Student: The target is a PASTA domain-containing protein from Sciscionella: MSRFGLRFRETRQVPVPSLLGLTGSEARSRASKEGLRLIEFGEGARVVSQDPMAEIWAPPGAAVTVWLDGLDVDAPPIPEPRSR

The starting nanobody, numbered sequentially, is: QVQLVESGGGSVQAGGSLRLSCAASGKTLSEYNVGWFRQAPGKEREGVAALIGSDGSTYYADSVKGRFTVSLDNAKNTVYLQMNSLKPEDTALYYCAAQKLDDTIRMARRYMDYWGQGTQVTVSA

Co-folded model of the target and the binder:
Amino acid sequence: MSRFGLRFRETRQVPVPSLLGLTGSEARSRASKEGLRLIEFGEGARVVSQDPMAEIWAPPGAAVTVWLDGLDVDAPPIPEPRSR
Amino acid sequence: QVQLVESGGGSVQAGGSLRLSCAASGKTLSEYNVGWFRQAPGKEREGVAALIGSDGSTYYADSVKGRFTVSLDNAKNTVYLQMNSLKPEDTALYYCAAQKLDDTIRMARRYMDYWGQGTQVTVSA
């Protein structure tokens, strides 16, 4: 039962994993395994930045935002705008 | 079906503020994740802010964090983007978009179900 910094008596903290270089699917799986929520921005294949950065301690359920960049040949086509 | 209409764009000098509005009809925006996107000339449309309908949490791109704030007025069924400390690089056509609530929150063009027409923001040096 290890604690870092001030003692967190009510909530277990987890270190944010490094998601850099992962695909969106891999990043979602890694965040889920740590009990973190993933928010994805961008159209690309792989994570190029994240916030918070890796090794920052966070409570369960905290969000990690990632930006995806790079060519994603497996992504579905971007839909055309629909008439209203 | 949801219809989205943006307003509030315009021209301001660097350091100025604008508030964009995204009024929705048809469905209640609290049942959706709402994103603000922007597209500068010659660049791809990029997400800049999100509001998660199920819990009201908000998320921002690094380039706007601390300067932009997204909020929802349920009574008016309208999402706002308050933009402070504007910079010339914020110049773009701004869109609001909505996606149905999902366990996966992906703020990218291909995952948005509804789009507004866009409102222009121009920030001069």

Tutor: Everything said here about structures and binding comes from computational prediction, not measurement.

Student: The first mutant has proline in place of both Ala50 and Tyr59, tyrosine in place of Ser57 and leucine in place of Tyr114. What did those binder residues do?

Tutor: Ser57 and Tyr59, in CDR2, hydrogen-bond to the target's Arg37, and Tyr59 also lies against its Ile39, Phe41 and Ala63. Ala50 grazes its Phe41, and Tyr114 its Arg84. The mutant ranks lower. The nanobody shifts, with Pro50 against Phe41, Pro59 against Thr65 and Tyr57 bonding to Asp51 and Thr65. Losing both hydrogen bonds to Arg37 may outweigh these gains.

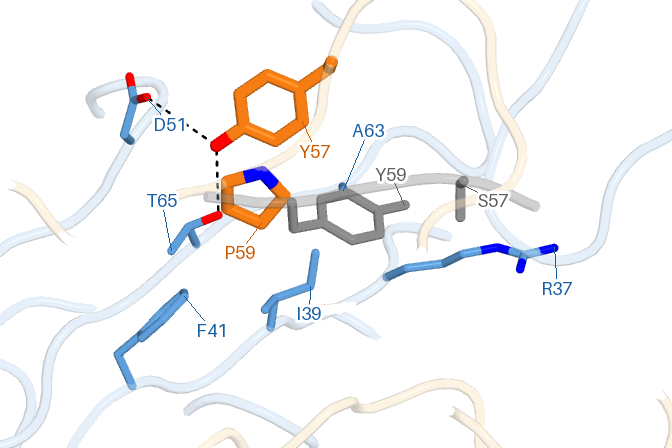
Proline in place of Tyr59 and tyrosine in place of Ser57 near Arg37, Ile39, Phe41 and Thr65, with old side chains gray, new ones orange and target residues blue. Here and below, any dashes link polar atoms that lie close in one sampled model; the discussion ignores those that don't recur across predictions.

Student: In CDR3, Thr104 rests on the target's Arg28, while Ile105 touches its Ile39 and pairs backbones with its Glu40. What about glutamine in place of Thr104 and arginine in place of Ile105?

Tutor: Predicted binding is greatly reduced, and no reliable complex emerges. Arginine may be unwelcome on hydrophobic Ile39 and near the target's positive Arg37, though the glutamine could also contribute.

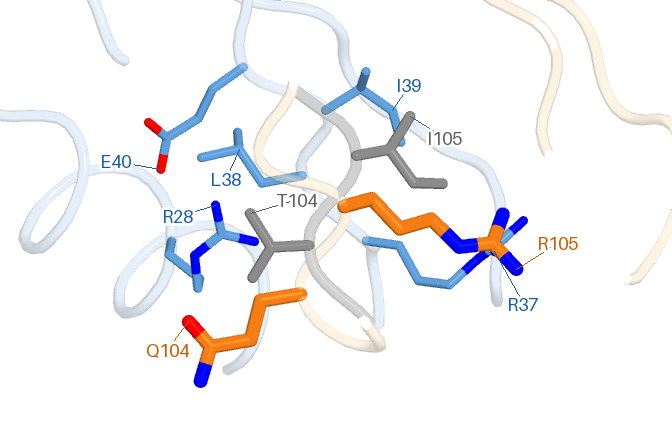
Arginine in place of Ile105 and glutamine in place of Thr104, with the target's Arg28, Arg37 and Ile39.

Student: Back at those sites on Ile39, how do isoleucine in place of Tyr59 and serine in place of Ile105 fare?

Tutor: They are predicted to improve binding, and this mutant becomes the parent sequence. Ile59 gives up the Arg37 bond but nestles among the target's Ile39, Phe41, Thr65 and Trp67, a largely nonpolar patch that probably suits it. Ser105 keeps its predecessor's contacts. The binder's Ala50 settles on Phe41, Ile52 meets Ile39 and Tyr60 makes a backbone hydrogen bond with Trp67, while its Asp62 and Lys65 lose contacts.

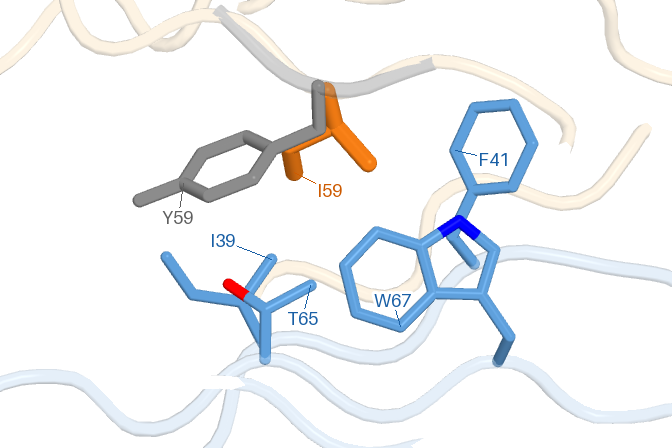
Isoleucine in place of Tyr59 among the target's Ile39, Phe41, Thr65 and Trp67, with the old binder overlaid on the new pose.

Student: The binder's Arg109 holds the target's Glu43 by a salt bridge and a backbone hydrogen bond; Met112 has no stable partner. Suppose we put methionine in place of Arg109 and valine in place of Met112?

Tutor: That ranks far lower, with no dependable placement. Methionine cannot form the salt bridge, a plausible cause, but Val112 might also alter the loop's shape.

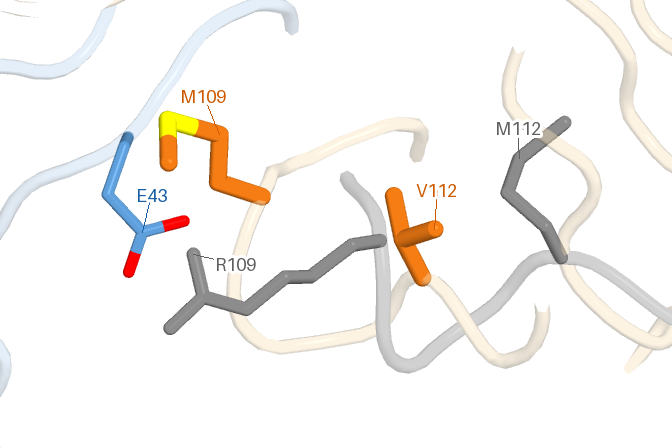
Methionine in place of Arg109 and valine in place of Met112, with the target's Glu43.

Student: Next come alanine in place of Ser54, isoleucine in place of Arg106, lysine in place of Arg110 and threonine in place of Asp113.

Tutor: Ser54 brushes the target's Arg37, Arg106 lies on its Glu40 near the like-charged Arg28, Arg110 touches its Ile78, and Asp113 forms a salt bridge with its Arg82. The set is predicted to be strongly deleterious, leaving the binding mode uncertain. Removing charges that complement Glu40 and Arg82 may matter, but no edit is isolated.

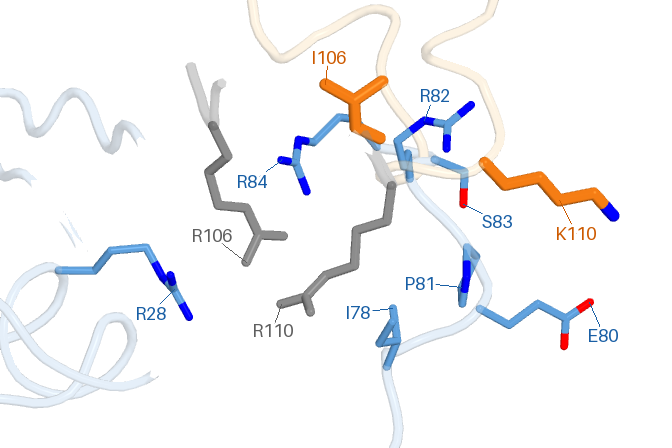
Isoleucine in place of Arg106 and lysine in place of Arg110, overlaid on the parent's pose, with the target's Arg28, Ile78 and Arg82.

Student: And proline in place of Ile59, tyrosine in place of Asp102, glutamate in place of Arg106 and phenylalanine in place of Tyr111?

Tutor: Ile59 fills the nonpolar patch and Arg106 lies on Glu40; the other two make no lasting contact. The mutant ranks much lower and has no convincing fit. Proline may distort the strand at the patch, and glutamate could be repelled by the target's Glu40.

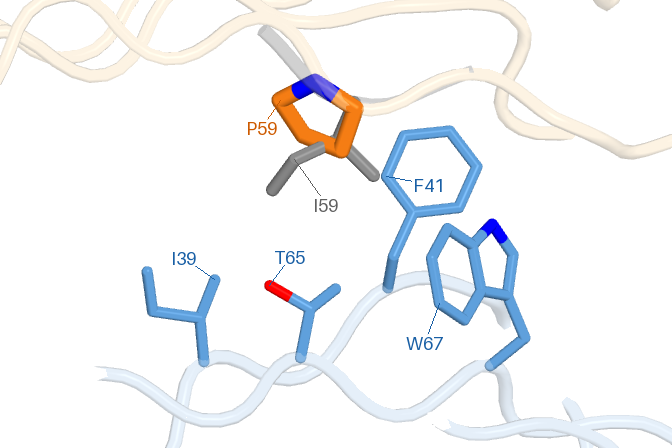
Proline in place of Ile59, overlaid on the parent's pose, with the target's Ile39, Phe41, Thr65 and Trp67.

Student: Ser105 sits on the target's Ile39, and Ala108 only skims its Gly42 and Glu43. What happens with isoleucine in place of Ser105 and serine in place of Ala108?

Tutor: Predicted binding is improved, so both edits enter the parent sequence. Ile105 keeps the Ile39 contact and the backbone pairing with Glu40. Ser108 hydrogen-bonds to Glu43, and the binder's Arg110 bonds to the backbone of the target's Pro76. A hydroxyl beside a carboxylate is a likely gain, though isoleucine may also cover Ile39 better.

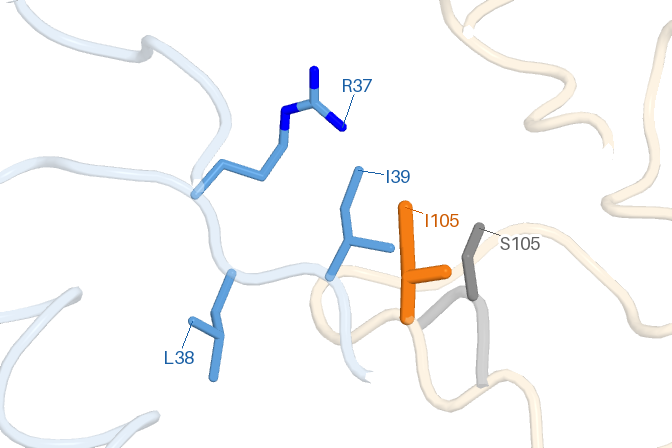
Isoleucine in place of Ser105, with the target's Arg37, Leu38 and Ile39.

Student: What of lysine in place of Asp55, valine in place of Ile59, methionine in place of Ile105 and glutamine in place of Tyr111?

Tutor: Asp55 forms a salt bridge with the target's Arg37, both isoleucines touch its Ile39, and Tyr111 has no regular partner. These edits are predicted to impair binding severely, and no trustworthy pose remains. Lysine would turn attraction to Arg37 into repulsion, and valine may underfill the patch.

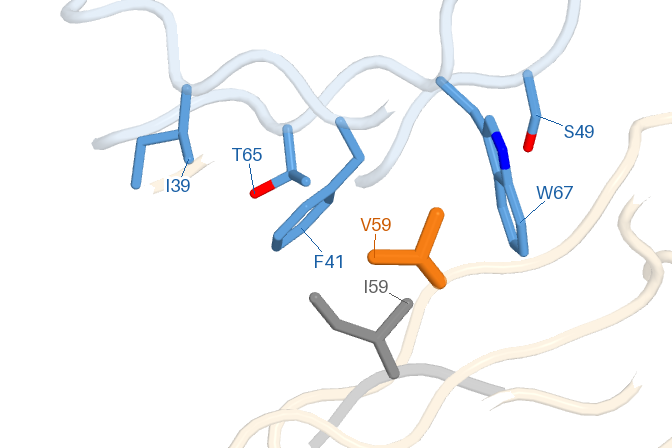
Valine in place of Ile59, with the target's Ile39, Phe41, Thr65 and Trp67.

Student: Ile52 leans on the target's Ile39, which Ser57 just reaches. How about arginine in place of Ile52 and aspartate in place of Ser57?

Tutor: The pair ranks far lower, without a credible docking position. Both edits bring charge to a hydrophobic side chain, which is probably costly, and Arg52 might also repel the target's Arg37.

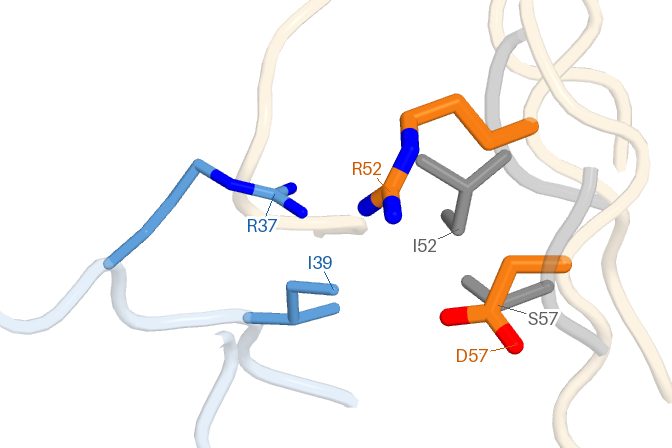
Arginine in place of Ile52 and aspartate in place of Ser57, overlaid on the parent's pose, with the target's Arg37 and Ile39.

Student: Ala50 contacts the target's Phe41, while Lys100 has no steady contact. What do phenylalanine in place of Ala50 and arginine in place of Lys100 do?

Tutor: Predicted binding is reduced. Phe50 still meets Phe41 and Arg100 finds no partner, but the nanobody moves and its Ile52 leaves Ile39. The ring may need more room than this spot offers.

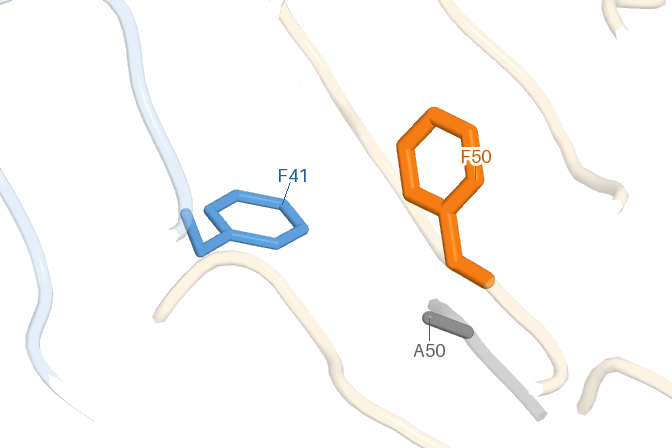
Phenylalanine in place of Ala50, with the target's Phe41.

Student: Now take leucine in place of Ile105, on the target's Ile39, and glycine in place of Asp113, which by now only grazes its Arg82.

Tutor: This is predicted to be deleterious. Leu105 keeps the old contacts and adds Arg37, but Gly113 has no stable contact and the binder's Ser108 loses its bond to Glu43. Either leucine's shape or glycine's flexibility could unsettle the loop.

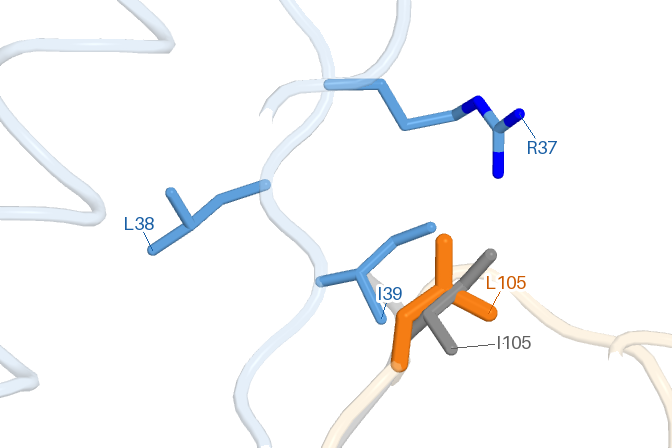
Leucine in place of Ile105, with the target's Arg37, Leu38 and Ile39.

Student: And tryptophan in place of that same Ile105, with alanine in place of Arg109, which touches the target's Glu43 and Ile78?

Tutor: It ranks lower. Trp105 also reaches Arg37, and Ala109 keeps the backbone bond to Glu43 and the Ile78 contact, but the salt bridge is gone. The binder's Arg45 gains contacts with the target's Ile78, Pro79 and Pro81, while Ile59 slips off Ile39. The losses seem to outweigh the added surface.

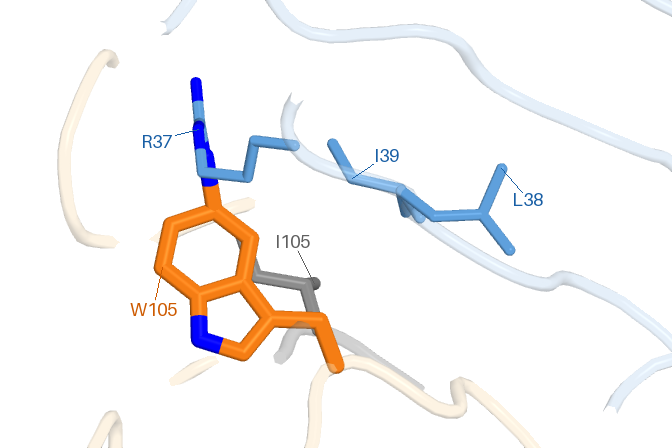
Tryptophan in place of Ile105, with the target's Arg37, Leu38 and Ile39.

Student: What about isoleucine in place of Leu101, phenylalanine in place of Asp103, asparagine in place of Thr104 and alanine in place of Ile105?

Tutor: The first two make no lasting contact, Thr104 rests on the target's Arg28, and Ile105 engages its Ile39 and Glu40. The mutant ranks higher and is the new parent sequence. Ile101 stays free, but Phe103 lies against Leu36 and Arg37, Asn104 hydrogen-bonds to the backbone of Leu38, and Ala105 pairs backbones with both Leu38 and Glu40 while still touching Ile39. Although the binder's Arg106 packs less against Glu40, the loop grips more of the target's strand, which probably explains the shared gain.

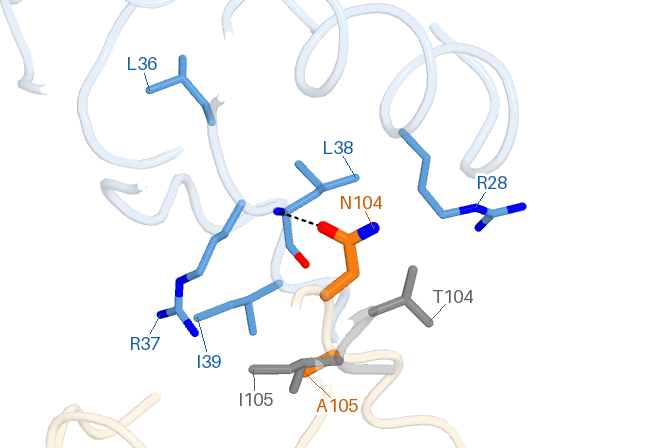
Alanine in place of Ile105 and asparagine in place of Thr104, with the target's Arg28, Leu38 and Ile39.

Student: Asn104 now holds the target's Leu38, and Met107 lies on its Phe41 and pairs backbones with Glu40 and Gly42. Suppose we use tyrosine in place of both Asn104 and Met107?

Tutor: Predicted binding is sharply reduced, and the complex cannot be placed reliably. A rigid ring at 107 may fit against Phe41 less easily than flexible methionine, and position 104 loses its bonding amide.

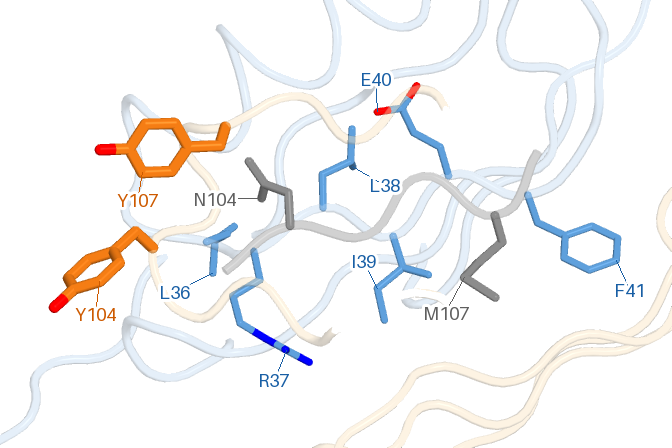
Tyrosine in place of Met107 and Asn104, overlaid on the parent's pose, with the target's Leu38, Glu40 and Phe41.

Student: Ala50 and Ile59 both touch the target's Phe41. How do leucine in place of Ala50 and valine in place of Ile59 compare?

Tutor: They rank much lower, with no well-defined pose. Both are nonpolar, so shape is the likelier issue: leucine may crowd Phe41 while valine covers less of the patch.

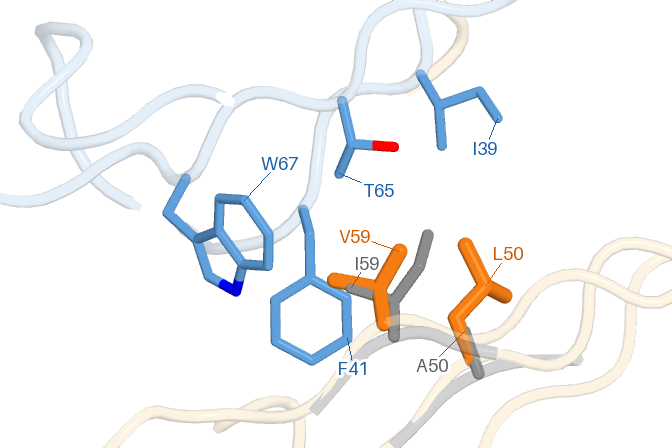
Valine in place of Ile59 and leucine in place of Ala50, overlaid on the parent's pose, with the target's Ile39, Phe41 and Trp67.

Student: Consider histidine in place of Phe103, on the target's Leu36 and Arg37, and arginine in place of Asn104, on its Leu38.

Tutor: That is predicted to impair binding greatly. His103 makes no steady contact, and Arg104 lies against the target's like-charged Arg28. The binder's Ala105 loses its pairing with Leu38, and Ser54 a hydrogen bond to Arg37, though Arg106 regains its packing on Glu40. Repulsion and lost nonpolar contact plausibly loosen this end of the loop.

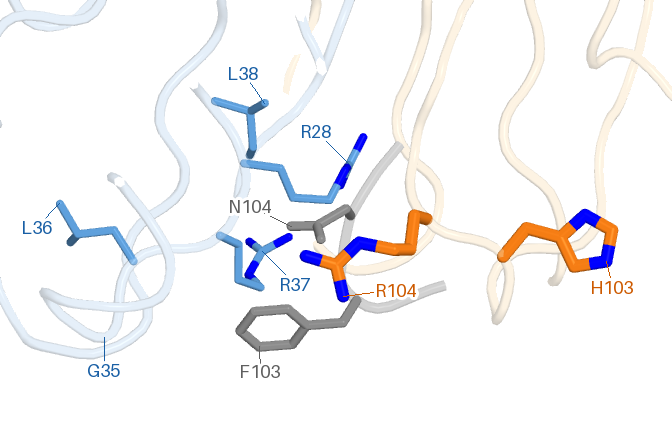
Arginine in place of Asn104 and histidine in place of Phe103, with the target's Arg28, Leu36, Arg37 and Leu38.

Student: And tryptophan in place of Ala50, tyrosine in place of Asn104, methionine in place of Ala105 and histidine in place of Arg110?

Tutor: The first three touch the target's Phe41, Leu38 and Ile39 respectively; Arg110 skims its Glu43, Ala75 and Pro76. The mutant ranks far lower. Trp50 adds Trp67, Tyr104 bonds to Ser32 instead of the Leu38 backbone, Met105 keeps the old contacts, and His110 settles on Ala75, Pro76 and Ile78. Yet the binder's Asp55 loses its salt bridge, and Ile59 leaves Ile39 and Thr65. The added bulk may pry CDR2 away.

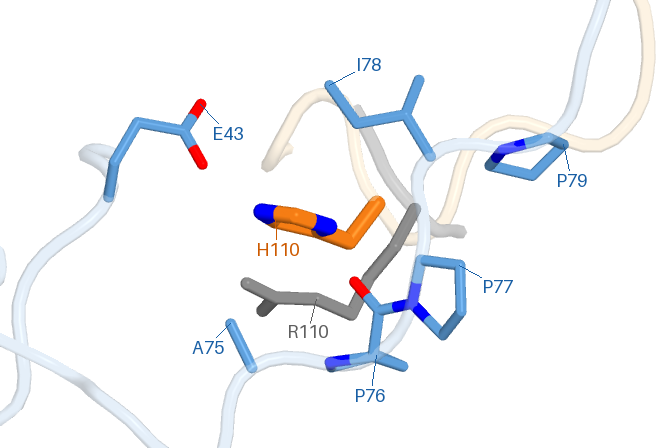
Histidine in place of Arg110, with the target's Glu43, Ala75, Pro76 and Ile78.

Student: Which design comes out best overall?

Tutor: The parent sequence carrying Ile59, Ile101, Phe103, Asn104, Ala105 and Ser108 ranks far higher than the start, with a confidently predicted interface: QVQLVESGGGSVQAGGSLRLSCAASGKTLSEYNVGWFRQAPGKEREGVAALIGSDGSTIYADSVKGRFTVSLDNAKNTVYLQMNSLKPEDTALYYCAAQKIDFNARMSRRYMDYWGQGTQVTVSA

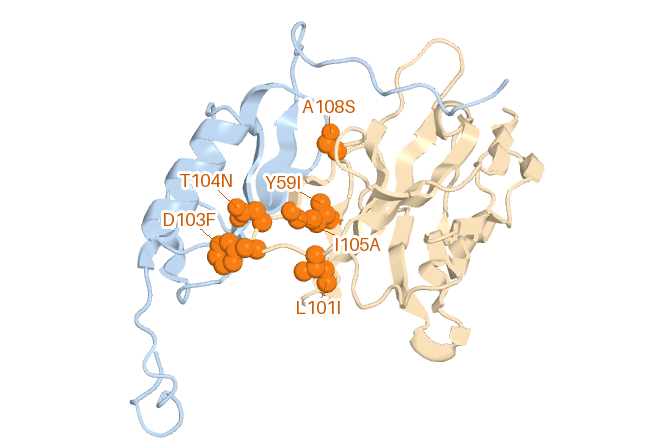
The whole final complex, with the target pale blue, the binder pale orange and side chains that differ from the start as orange spheres.

Student: So what does this target want from a binder?

Tutor: The predictions favor a CDR3 that pairs backbones with the target's Leu38, Glu40 and Gly42 through positions 105 and 107. Around that, they favor phenylalanine at 103 on Leu36 and Arg37, asparagine at 104 for the Leu38 backbone, and methionine at 107 on Phe41. Position 105 accepts alanine, serine or isoleucine. On the target's Ile39, Phe41, Thr65 and Trp67 patch, they favor isoleucines at 52 and 59 and a small alanine at 50. Polar partners complete the interface: Ser54 and Asp55 for Arg37, Arg106 for Glu40, and Ser108 and Arg109 for Glu43.

They disfavor bulk at 50, proline or valine at 59, charge against Ile39, added positive charge near Arg28 or Arg37, and giving up the salt bridges. Since every mutant combines edits, these preferences are inferences about individual positions.